# Shaping a minibinder for the mobile domain of a PEP-utilising enzyme

A leucine sits in a glycine-rich loop, just before a helix begins. It marks our site on today's target, the mobile domain of a PEP-utilising enzyme from Clostridia. Every structure and binding effect we discuss is a computed prediction, and none has been measured.

Here is the target: MNCDGCKARKESEICKGRTAVLGCAEGKARVIMNSNEYAEVEEKEIIITPMTEPDSIGAIHKSAGVITDRGGVLCHAAIVCREIGKPCIVGTSNATKVLRNGDNIKICTKYGKVYKID

And here is our starting minibinder, 81 residues long: QRREDRLRAARLLYRFILRNNRNDLSYDEFARKFDEEVIRPLREMGFDEDDVDDLERQVRYYRDYDDFVRMMRRIINYLLQ

Structure prediction before any mutation:
Amino acid sequence: MNCDGCKARKESEICKGRTAVLGCAEGKARVIMNSNEYAEVEEKEIIITPMTEPDSIGAIHKSAGVITDRGGVLCHAAIVCREIGKPCIVGTSNATKVLRNGDNIKICTKYGKVYKID
Amino acid sequence: QRREDRLRAARLLYRFILRNNRNDLSYDEFARKFDEEVIRPLREMGFDEDDVDDLERQVRYYRDYDDFVRMMRRIINYLLQ
Repeated sequence: MNCDGCKARKESEICKGRTAVLGCAEGKARVIMNSNEYAEVEEKEIIITPMTEPDSIGAIHKSAGVITDRGGVLCHAAIVCREIGKPCIVGTSNATKVLRNGDNIKICTKYGKVYKID
Repeated sequence: QRREDRLRAARLLYRFILRNNRNDLSYDEFARKFDEEVIRPLREMGFDEDDVDDLERQVRYYRDYDDFVRMMRRIINYLLQ
């Protein structure tokens, strides 16, 4: 899948991490800090969380993509997203601190970047 | 990470799962053996600290042992690529 439409409009890079799974995704941010919040994830939302857990697998399937604060290519999020084929950026350090629920965001995994869209 | 290190890491994980029955050990004993037999060697080989720390958390905080084993097998498969 080609991610050649990553930059089409004015965009602000808000955080950067390591690409775990290639793909482009666009959607509303859903910041998850506790495991009981995963049921609230809607289709096409992008999960933003410190790290994923076994309880998050259903939400990951529904999401358009996953962004984590912690982790590398062997972490839970990276391994699960690779198996499912879900675009994924890990190890951003601060995604949960700079994004809020409902923010319109775009991820470009080719560069490991997350952009906020107006 | 070098291919030799990835293959060695996969072997350590595989052997740990085969040699240690969760039912034979307390929760803390199982985690301690995992630390000694898997975590420490991975750190010595220079694997990414975030990844090793994540493995350390997984062995201590899993809720379902079968899911933990499935995740370890997924990691093994990734390492063998």

The binder's third helix lies along the target loop from Gly71 to Cys75, which includes that leucine, Leu74. Its fourth helix meets the target helix bearing His76, Ile79, Arg82 and Glu83. A script chooses substitutions in the binder and applies them to the running best, initially this starting design.

## 1. D54N

Should the binder carry D54N, its predicted affinity falls. Asp54, in the binder's third helix, rests against the target's Cys75 and hydrogen-bonds to its His76 backbone. With asparagine, the complex cannot be placed reliably. The shapes are similar, so we may infer that the charge matters: carboxylates suit the exposed backbone NH groups at the start of a helix.

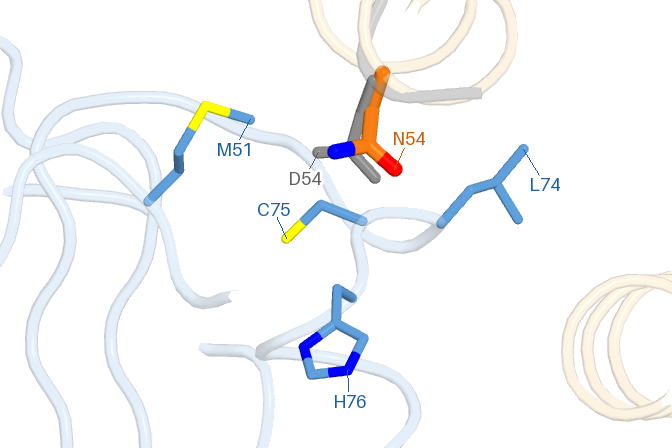
D54N beside target Met51, Leu74, Cys75 and His76, with the old side chain gray, the new one orange and target residues blue. Only one of the repeated predictions is pictured each time, with dashes for its possible hydrogen bonds; the text goes by what most predictions agree on, which may be fewer bonds.

## 2. D51L

The D51L variant's predicted binding parallels the running best. The binder's Asp51, also in the third helix, hydrogen-bonds to the target backbone from Gly72 to Cys75. Leucine gives that up but still touches target Leu74, which gains contacts with binder Asp54, Leu55 and Ile75. These may compensate. A tie is not carried forward.

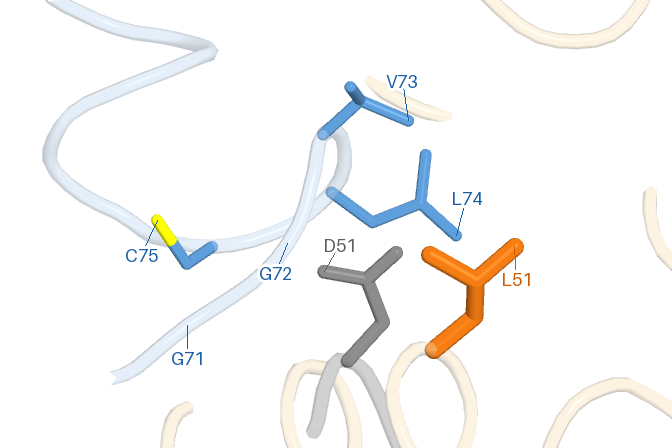
D51L beside the target loop from Gly71 to Cys75.

## 3. D53E and Q58N

Binding-wise, the D53E and Q58N variant is predicted to be essentially unchanged. Both third-helix positions are marginal. Binder residue 53 loses a faint contact with target Arg70, while residue 58 still only grazes target His76, and now Leu74. Small gains and losses elsewhere appear to cancel.

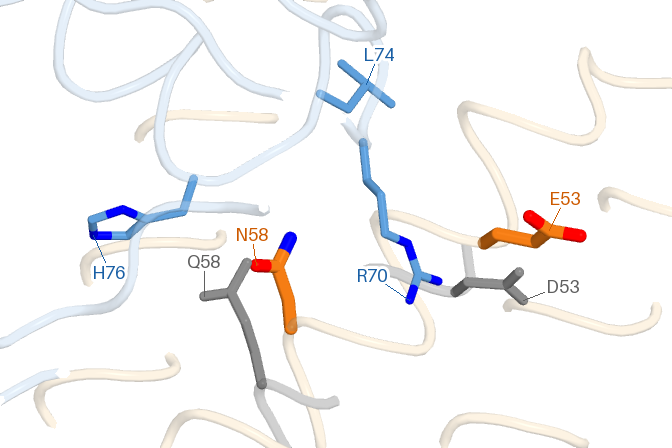
Q58N and D53E with target Arg70, Leu74 and His76.

## 4. D51W and R63S

For D51W with R63S, the affinity forecast is a decline from the running best. No dependable arrangement emerges. Tryptophan may be too bulky for the target loop, but serine also removes the salt bridge from the binder's loop residue Arg63 to target Asp55. We cannot separate the two.

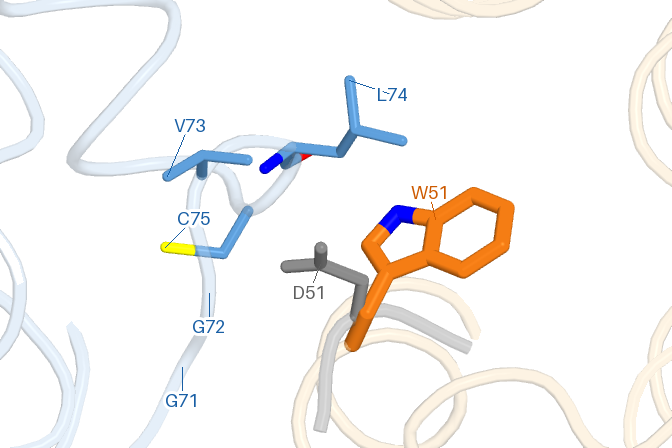
D51W beside target residues Gly71 to Cys75.

## 5. D51L and M71I

Carrying D51L and M71I, the binder is predicted to bind less well than the running best, and its placement becomes uncertain. D51L alone was tolerated, so suspicion falls on the binder's Met71, which reaches from the fourth helix to target His76 and Ile79.

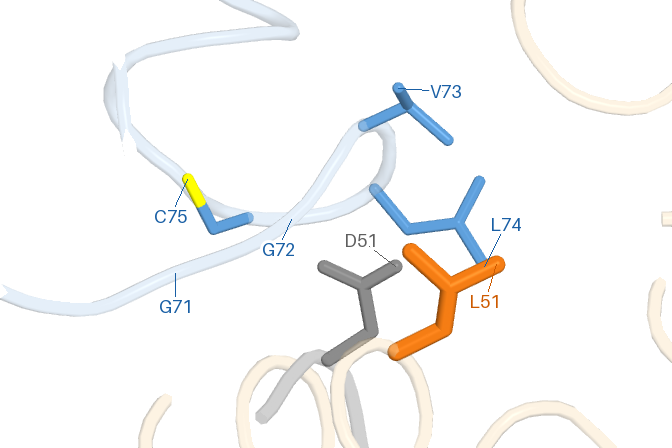
D51L, with the variant laid onto the earlier design's pose, beside target Gly71 to Cys75.

## 6. D50S and D51Y

Should the binder carry D50S and D51Y, its computed affinity holds about steady. Binder residue 50, in the third helix, trades contact with target Gly71 for light touches on Arg18 and Gly72. Tyrosine gives up the backbone hydrogen bonds and lies against target Val73 and Leu74. Meanwhile, binder Asp54 adds backbone bonds to target Leu74 and Cys75, perhaps covering the loss.

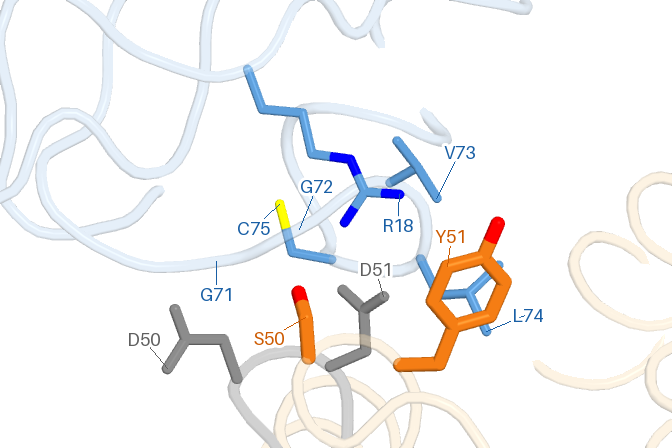
D51Y and D50S with target Arg18 and Gly71 to Cys75.

## 7. M71I

The M71I variant's modelled binding underperforms the running best. So this substitution alone is enough to unsettle the complex. Isoleucine is hydrophobic too, but it branches close to the backbone and may not reach target His76 and Ile79 as methionine does.

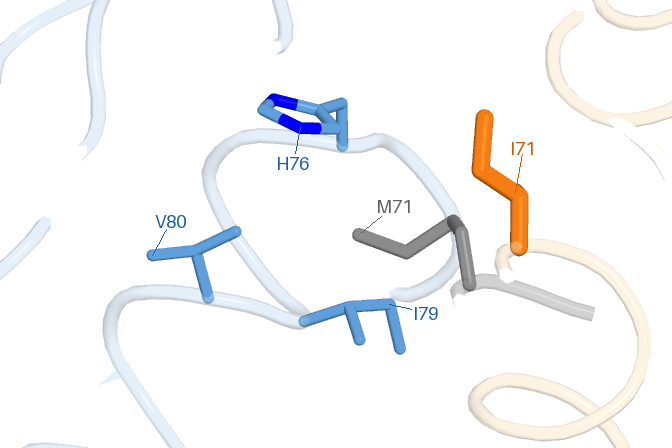
M71I near target His76, Ile79 and Val80.

## 8. R74H and I75L

Binding-wise, the R74H and I75L variant is predicted to be impaired. Both fourth-helix residues originally touch target Ile79, and the binder's Arg74 also forms a salt bridge with target Glu83. Histidine is shorter and mostly neutral, while leucine reshapes the hydrophobic contact. Without a trustworthy structure, either could be responsible.

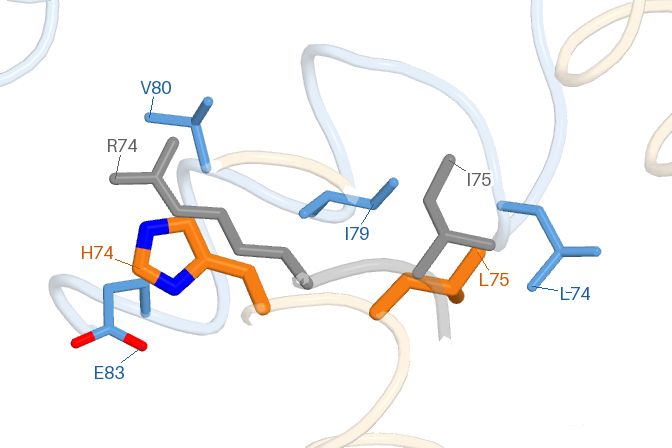
R74H and I75L near target Leu74, Ile79, Val80 and Glu83.

## 9. D53H and D54R

With D53H and D54R, we get a steep predicted decline from the running best, and no reliable placement. Binder residue 53 hardly engages the target, so the likelier cause is arginine at 54. It brings a long, positive side chain to the backbone of target His76, where even asparagine fared poorly.

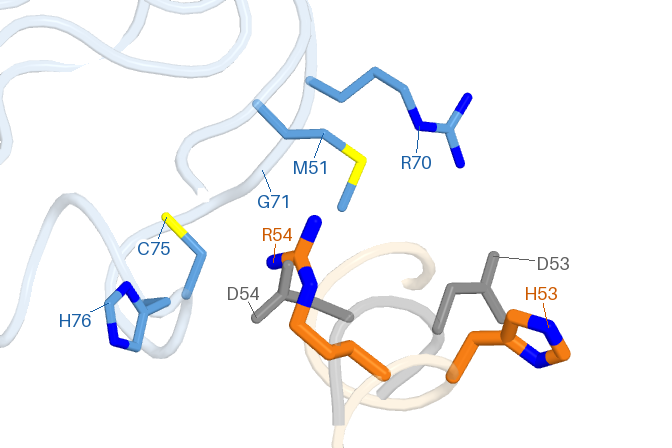
D54R and D53H near target Met51, Arg70, Gly71, Cys75 and His76.

## 10. M71Q and Y78K

Carrying M71Q and Y78K, the binder is expected to bind more weakly than the running best. Its Tyr78, in the fourth helix, lies against target Leu74, Ile79 and Arg82. Both substitutions put polar groups near hydrophobic surface, and lysine may also repel that arginine. These are guesses, since the variant finds no settled position.

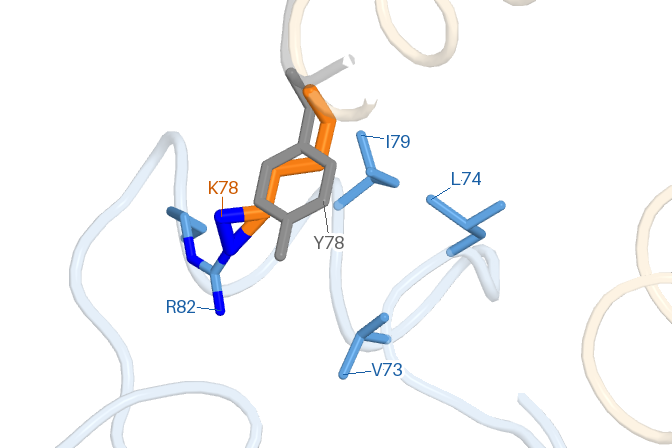
Y78K near target Val73, Leu74, Ile79 and Arg82.

## 11. D53V and L79H

Should the binder carry D53V and L79H, its predicted affinity drops. The structure is again uncertain. Binder residue 53 is peripheral, whereas Leu79, in its fourth helix, helps cover target Leu74. A polar histidine is plausibly a poor partner for that leucine, though it is not tested alone.

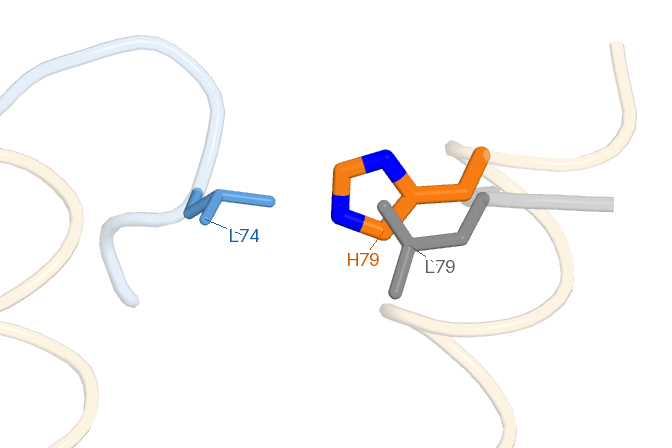
L79H beside target Leu74.

## 12. Y78M

The Y78M variant's computed binding falls short of the running best, with no dependable structure to inspect. Methionine keeps binder position 78 hydrophobic, so that property is apparently not enough. Like lysine, it may be too long and flexible to sit well against target Leu74 and Ile79.

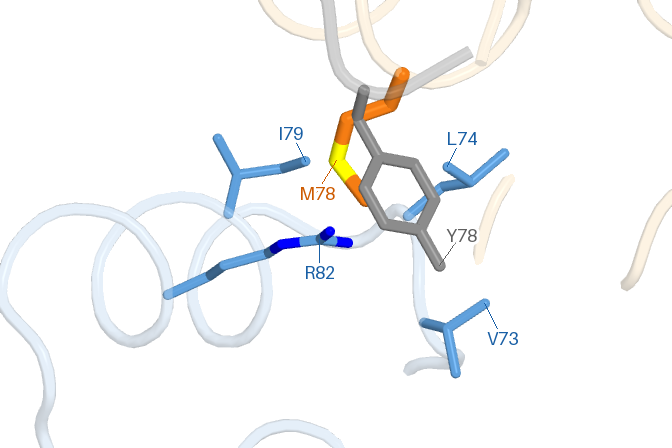
Y78M near target Val73, Leu74, Ile79 and Arg82.

## 13. Y61Q

Binding-wise, the Y61Q variant is predicted to be improved. Tyr61, late in the binder's third helix, has no steady partner on the target. Glutamine hydrogen-bonds to the backbone of target Thr52 and touches Pro54, while binder Gln58 settles against target His76. The slimmer polar side chain seems to suit this edge. This becomes the running best.

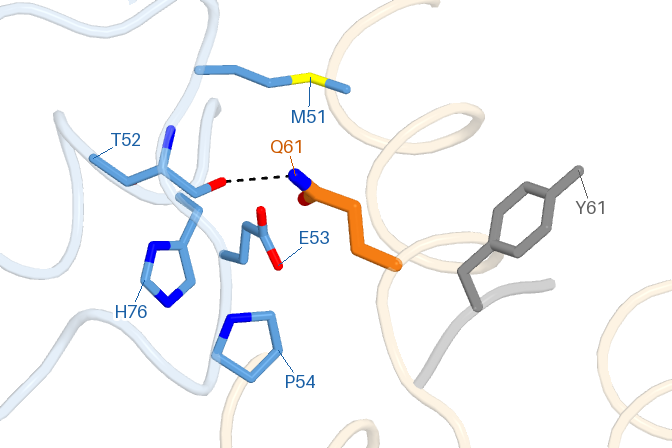
Y61Q with target Met51, Thr52, Glu53, Pro54 and His76.

## 14. I75V and Y78V

For I75V with Y78V, the forecast is a large improvement in affinity over the running best. The binder's Val75 still meets target Ile79, and its Val78 keeps target Leu74 and Ile79 while letting go of Arg82. Farther away, binder Asp50 gains contact with target Arg70 and a hydrogen bond to the Gly71 backbone. Compact side chains may let the binder seat more snugly, though neither valine earns the credit alone. We keep both.

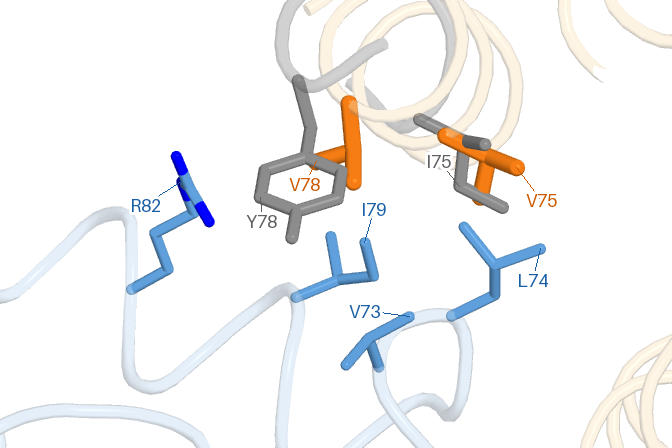
Y78V and I75V with target Val73, Leu74, Ile79 and Arg82.

## 15. R74A and N77R

Carrying R74A and N77R, the binder is predicted to bind better than the running best. Watch the salt bridge to target Glu83. Alanine at binder position 74 gives it up, and arginine at 77, one helical turn along, takes it over where asparagine had no steady contact. Binder Met71 regains target His76, although the bridge from binder Arg63 to target Asp55 goes. The new position may offer a better approach to the glutamate. Both substitutions carry forward.

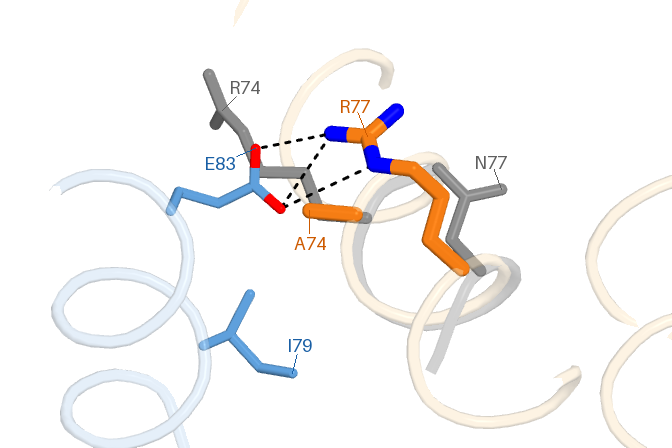
R74A and N77R with target Ile79 and Glu83.

## 16. L12F and R57E

Should the binder carry L12F and R57E, its predicted affinity falls sharply. Residue 12, in the binder's first helix, makes no steady target contact either way. Third-helix Arg57 sits near the target's positive Arg70, so glutamate looks sensible, and it still touches target Met51. Yet binder Asp50 loses its salt bridge to Arg70 and its bond to Gly71, and binder Phe47 leaves target Leu74. The local contacts do not explain this shift.

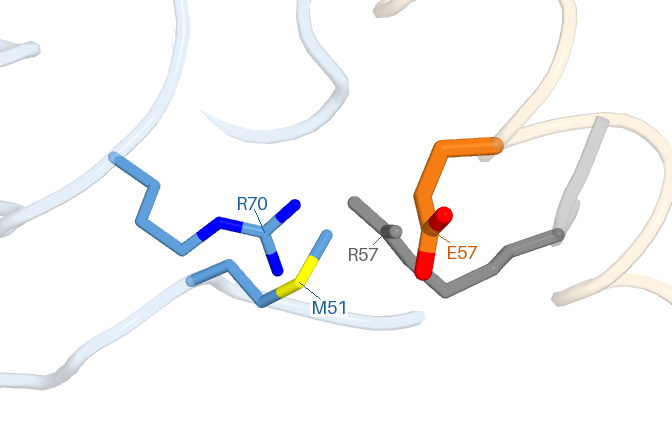
R57E with target Met51 and Arg70.

## 17. F47V and R77D

The F47V and R77D variant's modelled binding badly underperforms the running best. Valine, in the binder loop before the third helix, no longer reaches target Leu74 as phenylalanine did. Aspartate loses the salt bridge to target Glu83 and may repel it. Binder Asp50 also comes away from target Arg70 and Gly71. Both substitutions could contribute.

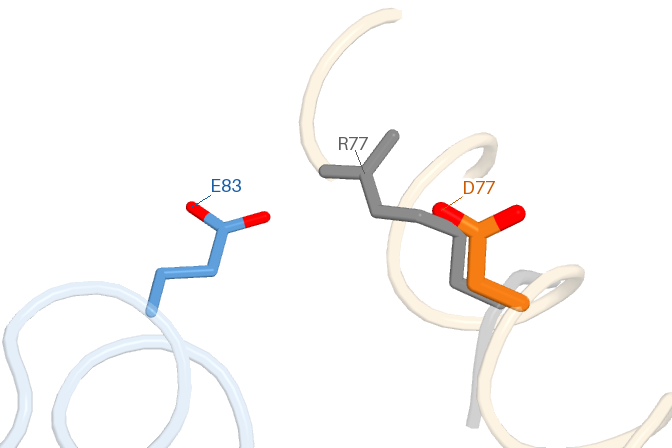
R77D with target Glu83.

## 18. Q58N and M71F

Binding-wise, the Q58N and M71F variant is predicted to be about the same. Binder Asn58 keeps target His76, and Phe71 extends methionine's contacts to target Val80. Binder Tyr62 gains a hydrogen bond to His76, but Asp50 loses target Gly71, perhaps offsetting the gains. The running best stays.

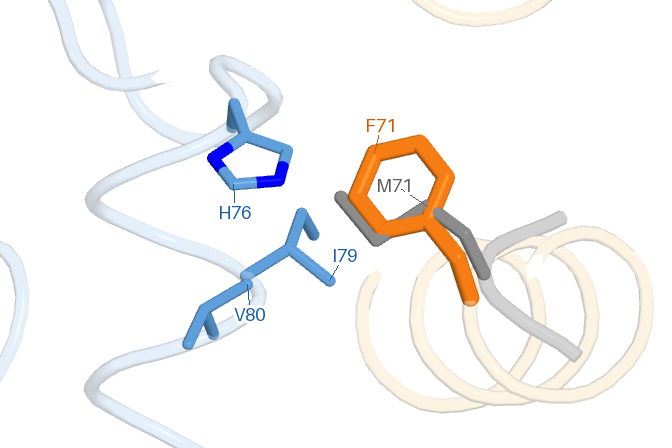
M71F with target His76, Ile79 and Val80.

## 19. F47M and M71Y

With F47M and M71Y, we get a large predicted decline from the running best. Binder Tyr71 retains target His76 and Ile79, but Met47 only skims target Leu74, and binder Asp50 again loses target Arg70 and Gly71. Weaker cover of the leucine is a plausible cause, though tyrosine's hydroxyl may also cost something.

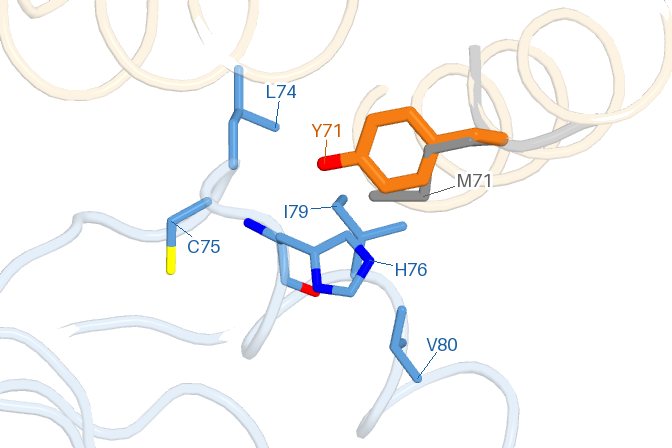
M71Y with target Leu74, Cys75, His76, Ile79 and Val80.

## What this target wants

The best design overall is design 15, combining Y61Q, R74A, I75V, N77R and Y78V. Its interface is modelled with confidence, and it is predicted to bind far better than the start.

Here is its sequence: QRREDRLRAARLLYRFILRNNRNDLSYDEFARKFDEEVIRPLREMGFDEDDVDDLERQVRQYRDYDDFVRMMRAVIRVLLQ

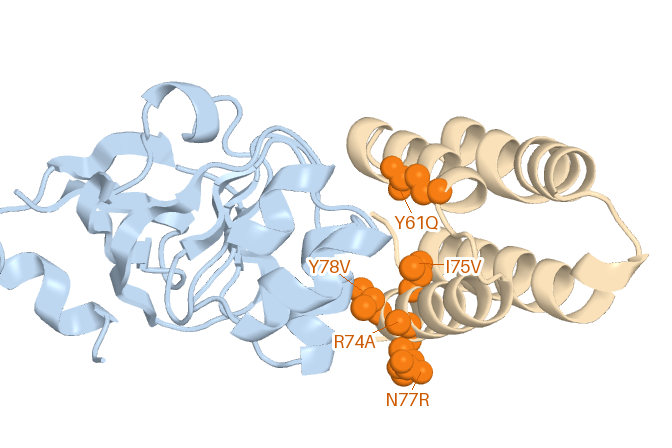
The final complex, with the target pale blue, the binder pale orange and side chains that differ from the start as orange spheres.

The predictions favor hydrophobic cover for target Leu74 and Ile79: phenylalanine at binder position 47, leucine at 79, and the compact valine pair at 75 and 78. Binder position 71 accepts methionine or, alongside Q58N, phenylalanine.

Along the target loop, they favor aspartate at binder position 54 for the His76 backbone, and at 50 for Arg70 and Gly71. The binder's Asp51 bonds extensively to this loop, yet leucine can replace it at little predicted cost. At the edges, they favor binder Gln61 beside target Pro54, and Arg77, together with Ala74, facing target Glu83.

They argue against asparagine at binder position 54, isoleucine at 71 and methionine at 78, each tested alone. Less directly, they warn against reversing the charge at binder positions 54, 57 or 77, and against changes that loosen Phe47 from the target's leucine or Asp50 from its arginine.